Client: The target is a putative bacteriocin transport accessory protein from Eremococcus coleocola.

Target sequence: MSINEVEFMEIINKSFETVTANQAGEYLAADKEKPVFVGRPTCPYCRKFILKLKEIIDESNQEILFVNSENKADQGLAEFRDKYNIKTVPGFLVAKQGEVKVKCDSSMPIEEIKEFIG

Starting antibody Fv, heavy (H:) and light (L:) chains each numbered sequentially: VH: QVQLVQSGGEVKKPGASVKVSCKASGYTLTDSVISWVRQAPGQGLEWMGWILPFNGYTKYAQKVQGRVSMTIDTHTSTANMELRSLRSDDTAVYYCAKLPLPSADVSEELRRMVWGQGTTVTVSS VL: DVVMTQSPLSLPVTLGQPASISCRSSQSVQYSEDSTYLSWFQQRPGQSPRRLIYKNSNRDSGVPDRFSGSGSGTDFTLKISRVEAEDVGVYYCMQSLDSPYTFGGGTKVEIK

A model of the two together, with the target as the first chain:
């Protein structure tokens, strides 16, 4: 199941906290355990992946940050993606025990995503 | 009543710009998507783009990319579309249309797609 | 771009008789029955367009039940069970799955 671009942006607006790449980097560096979703509404894989994240948010009130990979005004985006080796979107990041874990795999089942968050 | 009232028709010369306004009433703009559609004389409908009022995010058709700007004025509940570097083949009726977002908690009456009355733009030398 | 092809281009009908309009897309506009990004619009002479059907089979508010949409994948149909005089106009299908959103070329419905 998937959605279009408008539906994607609505889910982001209602269920995620949109941040800049620099803000996301600050959270990850501080070892705050909020996951970070890096994606864009024009990516079909991101549009499929967000539905899995929304289900997790709805079930548990999990807070998830969103970084829009096509936001041209986000000047820190390229450096952020280089730092965390985010080659493709969707990208999903979690800080744990002083380490940032990264997965760029839209095919993750919901249960694997939950395990990744911890 | 949900209504979209558009600005009046305009006659322009090639190379000029036009700004079409679309004033919404009876519904908040932030709970909707605003689309712009045009129709050349005797022709079909052509999608130009949309804007999300809640954050200003836009998507434009490739044919008009670089010449079009869609914006929201929250103080006046007005969506605006500006088309620059006008050509004769931009002669058309321009429509705005409003659709509530899927998650908006609104009555069935408010969920219908609403169209403005259209604005005729004529580009001639 | 997803190309939307309508047939027929012109559809003369008799009052009280059914009418059927076909729309084909150059690629699927459907993820599932509940996620079909295909809409139908009516434009009466001299008027703004009006959405009739969204997501293939859902009537918009205020649309008479003589209008119905069906189909799947790339092949879709708008049916009018009994044509009335007020149904004269041009009908368009549109996909809204992928930008740019694209309309069919239109089908002109006229009373014989």

Consultant: Every structure and mutation effect here is a computed prediction, not a measurement.

Client: The first trial combines H:leucine 101 to methionine, H:serine 103 to aspartate and L:tyrosine 101 to histidine. Is predicted binding worse?

Consultant: Yes, far worse. In the template, our best design so far, H:Leu101 packs against target Glu10, H:Ser103 hydrogen-bonds to it, and L:Tyr101 grazes target Asn4 and Val6. The variant has no reliable placement. Aspartate may repel that glutamate, but the three effects are inseparable.

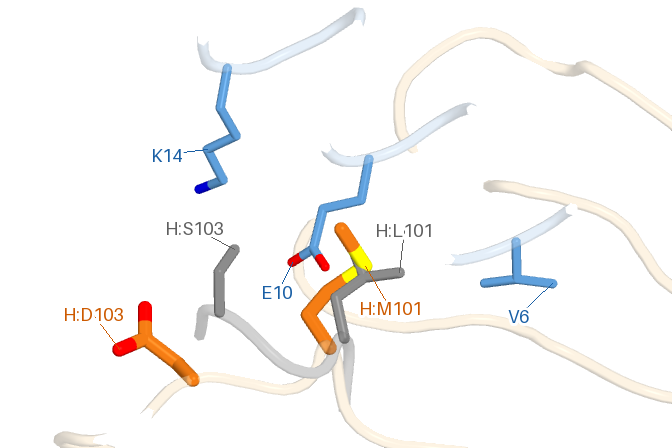
H:serine 103 to aspartate and H:leucine 101 to methionine, overlaid on the template's pose near target Val6, Glu10 and Lys14, with old side chains gray, new ones orange and target residues blue. Dashes in these pictures mark polar contacts in a single prediction; the discussion ignores those that don't recur across predictions.

Client: Rate H:serine 103 to threonine: helps, hurts, or neutral?

Consultant: Neutral, as predicted. Threonine retains a hydroxyl and both hydrogen bonds to target Glu10, adding some packing without clear benefit.

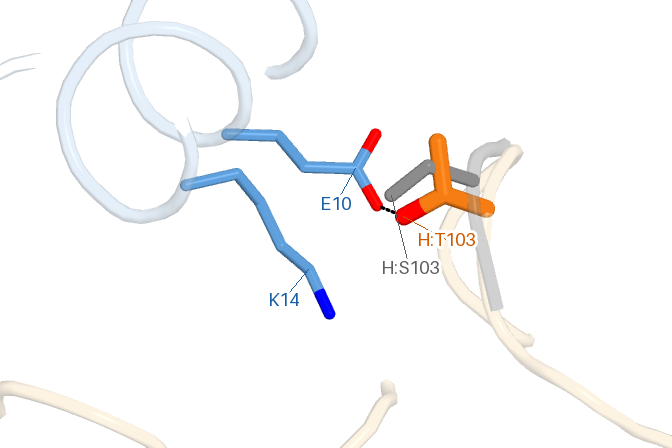
H:serine 103 to threonine beside target Glu10 and Lys14.

Client: My budget covers only predicted improvements. Does H:serine 103 to aspartate, with L:aspartate 98 to tyrosine and L:tyrosine 101 to histidine, qualify?

Consultant: It doesn't; predicted binding plummets, leaving no dependable pose. An acid again replaces a partner of target Glu10, and tyrosine cannot make L:Asp98's salt bridge to target Arg47. Any of the three mutations could contribute.

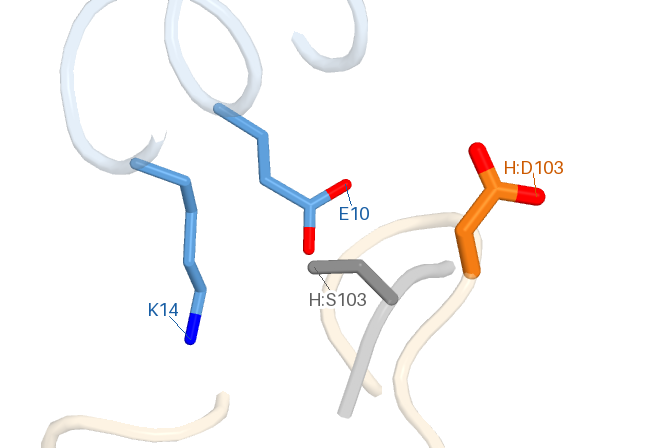
H:serine 103 to aspartate, overlaid on the template's pose near target Glu10 and Lys14.

Client: With H:valine 33 to proline, would binding get stronger?

Consultant: No, it is expected to weaken drastically, and the pose becomes uncertain. H:Val33 only brushes target Val6, so proline's backbone constraints may be distorting the first heavy-chain loop.

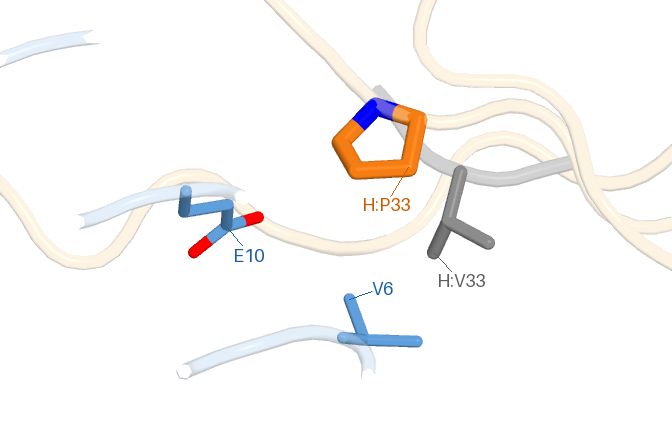
H:valine 33 to proline near target Val6 and Glu10.

Client: Does H:tyrosine 57 to threonine improve affinity?

Consultant: No, modelled affinity drops sharply, with no trustworthy pose. H:Tyr57, in the second heavy-chain loop, lies against target Met9 and Pro41 and hydrogen-bonds to target Glu70. Threonine probably lacks the reach and ring surface needed.

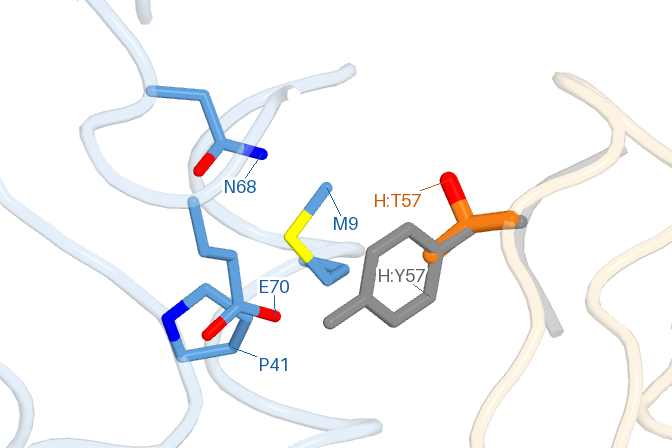
H:tyrosine 57 to threonine near target Met9, Pro41 and Glu70.

Client: Will H:leucine 101 to aspartate bind worse?

Consultant: Yes, far worse in the prediction, which finds no convincing placement. This third-loop leucine rests against target Glu10, so aspartate plausibly trades nonpolar packing for charge repulsion.

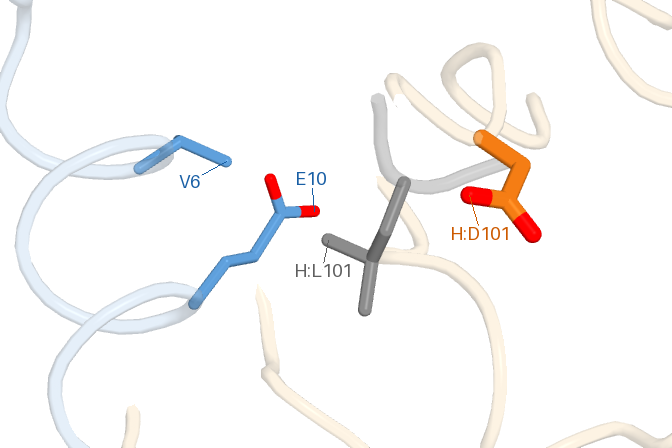
H:leucine 101 to aspartate near target Val6 and Glu10.

Client: How do you rate H:serine 103 to threonine, L:tyrosine 31 to phenylalanine and L:tyrosine 101 to serine together?

Consultant: They hurt predicted binding. H:Thr103 keeps its bonds to target Glu10, and L:Phe31 still meets target Ser2, but L:Ser101 loses the faint contact with target Asn4 and Val6. Threonine alone is neutral, which casts suspicion on the light-chain mutations without separating them.

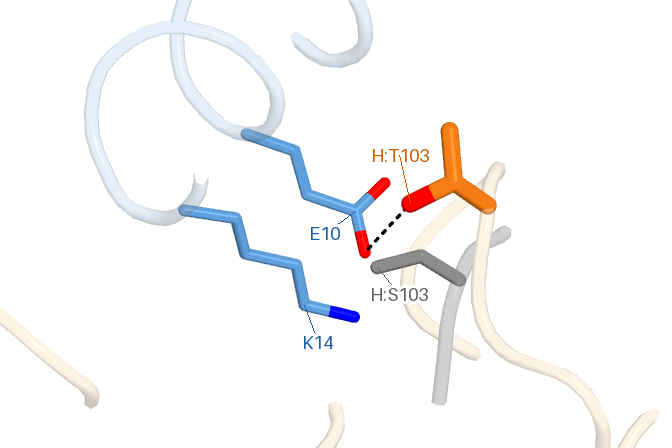
H:serine 103 to threonine beside target Glu10 and Lys14.

Client: Does H:lysine 59 to tyrosine earn a place in my budget?

Consultant: It doesn't; computed binding goes down. Lysine sits at the edge of target Glu5 and Thr42, whereas tyrosine packs against that threonine. Losing a positive charge near the glutamate may outweigh the added contact.

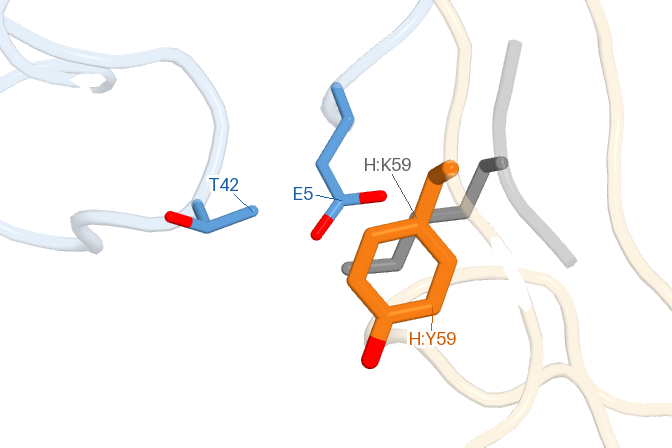
H:lysine 59 to tyrosine beside target Glu5 and Thr42.

Client: If the binder carries H:serine 103 to phenylalanine, does binding strengthen?

Consultant: Yes, it is predicted to. Serine's side-chain hydrogen bond goes, but the ring covers target Glu7, Glu10 and Ile11, with backbone hydrogen bonds to target Glu10 and Lys14. H:Pro102 gains contact with target Val6 and H:Ala104 bonds to target Glu10, though L:Tyr37 leaves target Ile3. Even charged residues offer nonpolar stems, and covering more of this helix probably pays. This becomes the template.

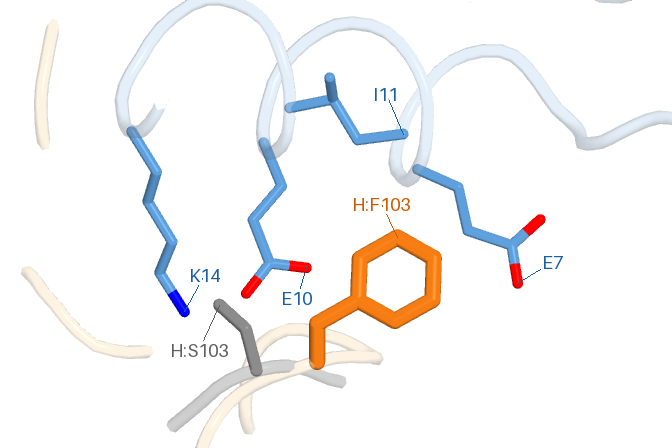
H:serine 103 to phenylalanine among target Glu7, Glu10, Ile11 and Lys14.

Client: Does H:phenylalanine 103 to glycine raise affinity?

Consultant: No, predicted affinity collapses and the placement becomes unreliable. Glycine removes the ring lying across the target helix and may also loosen the loop that supplies the backbone bonds.

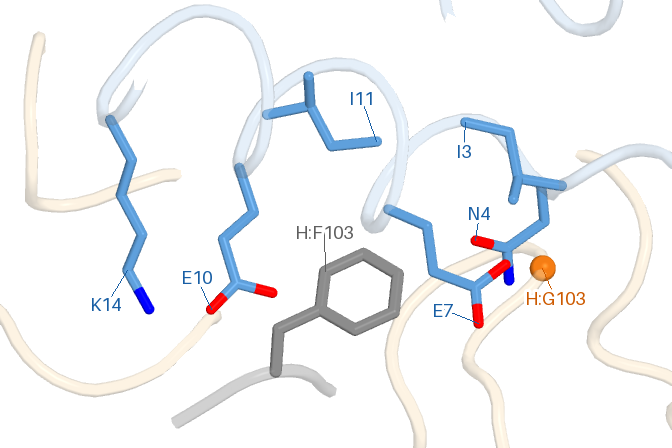
H:phenylalanine 103 to glycine, overlaid on the template's pose near target Glu7, Glu10 and Ile11.

Client: Is H:asparagine 55 to phenylalanine going to bind worse?

Consultant: No, better by prediction. Asparagine scarcely reaches target Met9; phenylalanine settles against target Met9, Ile12, Asn13 and Thr18, apparently covering an underused, partly hydrophobic patch. H:Phe54 also gains target Glu10, and L:Tyr37 regains target Ile3. The template now carries both new phenylalanines.

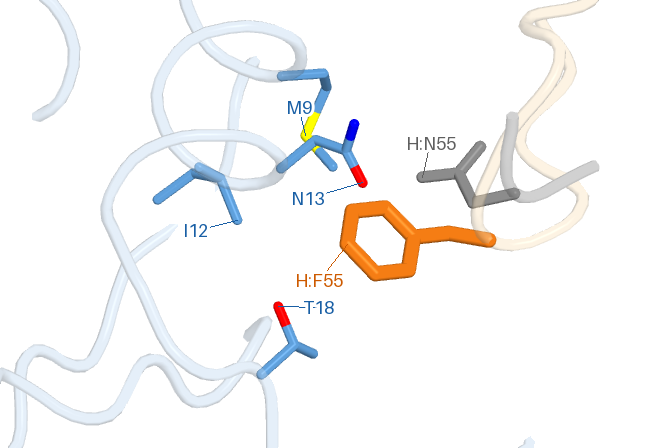
H:asparagine 55 to phenylalanine against target Met9, Ile12, Asn13 and Thr18.

Client: H:tyrosine 57 to asparagine: helps, hurts, or neutral?

Consultant: It hurts modelled binding. Asparagine hydrogen-bonds to target Asn13 but gives up tyrosine's packing on target Met9. H:Leu52 and H:Phe54 lose that methionine too, and H:Leu52 also leaves target Val6. As with threonine, a small polar residue seems a poor substitute for the ring.

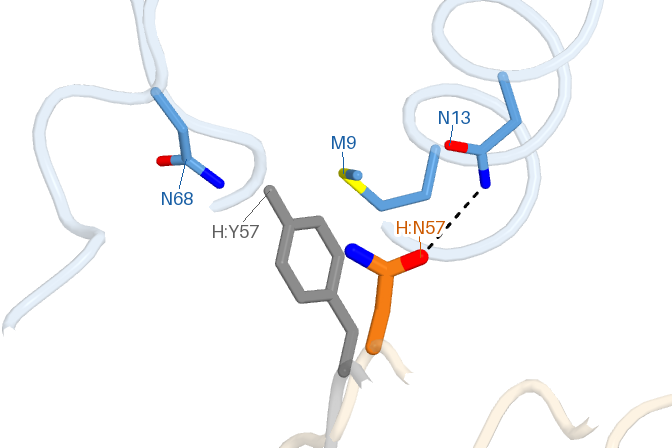
H:tyrosine 57 to asparagine near target Met9 and Asn13.

Client: Does H:leucine 99 to threonine qualify for my budget?

Consultant: It doesn't; predicted binding is flat. Neither residue at this third-loop position touches the target consistently, so the template keeps leucine.

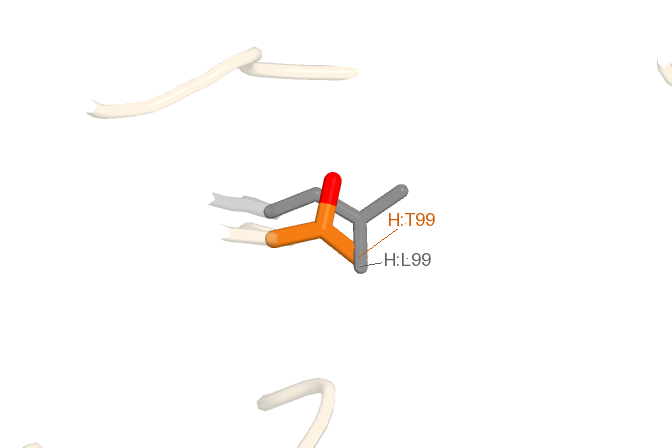
H:leucine 99 to threonine, with no target residue close enough to draw.

Client: Would H:leucine 101 to tyrosine strengthen binding?

Consultant: No, it is expected to weaken greatly. Tyrosine keeps the packing on target Glu10, adds a backbone bond to it and reaches target Lys14, while H:Thr30 and H:Val33 gain contacts. However, H:Phe54 loses target Glu10, H:Phe55 loses target Asn13, and H:Pro102 loses target Val6. The bulkier residue may shift the fit, though the contacts don't fully explain so large a drop.

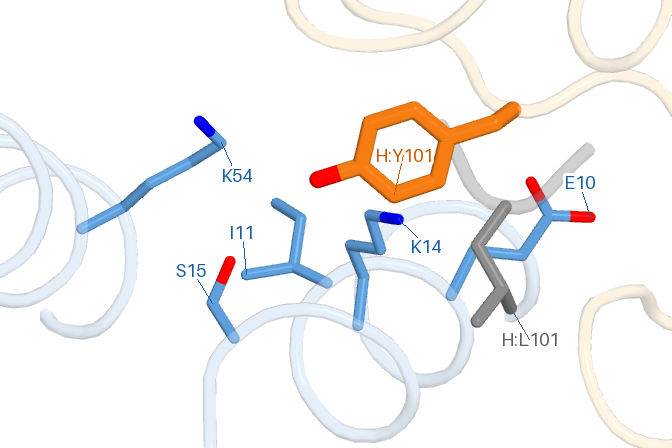
H:leucine 101 to tyrosine, with the old binder overlaid on the new pose near target Glu10, Ile11 and Lys14.

Client: Does combining H:leucine 99 to threonine, H:methionine 113 to glutamate and L:threonine 36 to isoleucine improve affinity?

Consultant: Yes, computed affinity improves, and all three enter the template. None of these loop positions steadily contacts the target, before or after. Elsewhere, H:Tyr57 gains a hydrogen bond to target Glu5 and L:Tyr37 loses target Ile3. The effect may be indirect, through loop shape. The threonine is neutral alone, and no single mutation can take the credit.

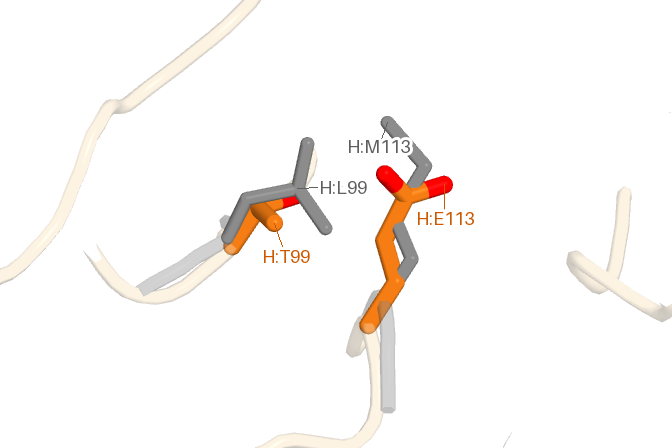
H:leucine 99 to threonine and H:methionine 113 to glutamate, with no target residue close enough to draw.

Client: Will H:phenylalanine 54 to serine bind worse?

Consultant: Yes, predicted binding is worse. The ring spans target Met9, Glu10 and Asn13, whereas serine holds no lasting contact. H:Phe55 also loses target Ile12 and Thr18, and H:Tyr57 its bond to target Glu5, suggesting these rings support one another.

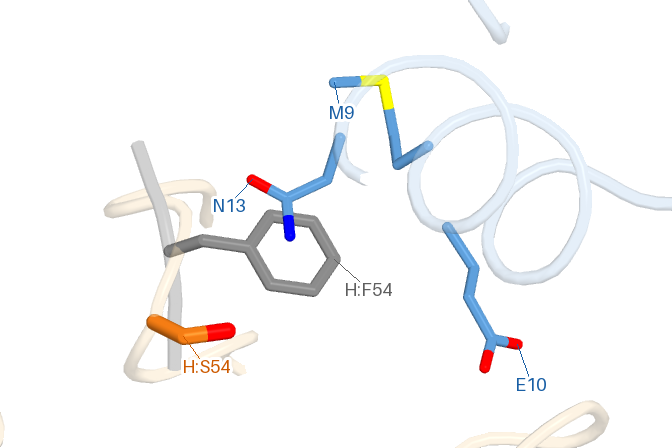
H:phenylalanine 54 to serine near target Met9, Glu10 and Asn13.

Client: Which design is best overall?

Consultant: The template carrying H:Phe55, H:Thr99, H:Phe103, H:Glu113 and L:Ile36. It has a confidently modelled interface and is predicted to bind far better than the start.

Final sequence: VH: QVQLVQSGGEVKKPGASVKVSCKASGYTLTDSVISWVRQAPGQGLEWMGWILPFFGYTKYAQKVQGRVSMTIDTHTSTANMELRSLRSDDTAVYYCAKTPLPFADVSEELRREVWGQGTTVTVSS VL: DVVMTQSPLSLPVTLGQPASISCRSSQSVQYSEDSIYLSWFQQRPGQSPRRLIYKNSNRDSGVPDRFSGSGSGTDFTLKISRVEAEDVGVYYCMQSLDSPYTFGGGTKVEIK

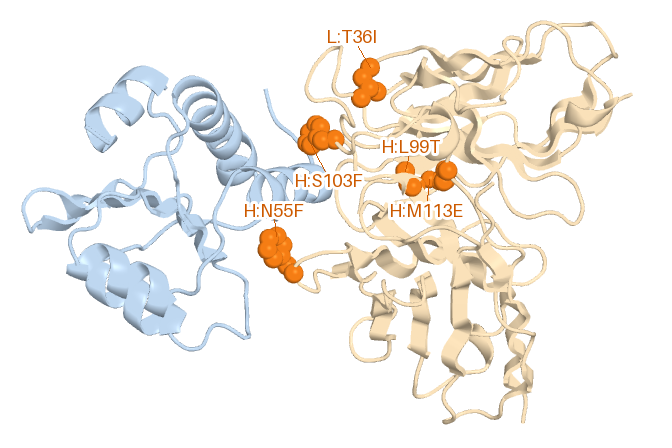
The final complex, target pale blue and binder pale orange, with side chains that differ from the start as orange spheres.

Client: What does this target want from a binder?

Consultant: The predictions favor broad packing along its N-terminal helix. That means H:Phe54, H:Phe55 and H:Tyr57 around target Met9, H:Phe103 over target Glu7, Glu10 and Ile11, and a medium-sized nonpolar H:Leu101 beside target Glu10. H:Trp50 and H:Leu52, never varied, cover target Val6.

Polar partners complete the modelled interface. H:Lys59 forms a salt bridge with target Glu5, as L:Lys55 does with target Glu7, while L:Tyr37 and L:Ser96 hydrogen-bond to target Asn4. Of these, only H:Lys59 is tested.

The predictions disfavor acids near target Glu10, small replacements for the three rings tested, proline at H:33, and tyrosine at H:59 or H:101. An aromatic ring seems to help only where it fits without unsettling its neighbours.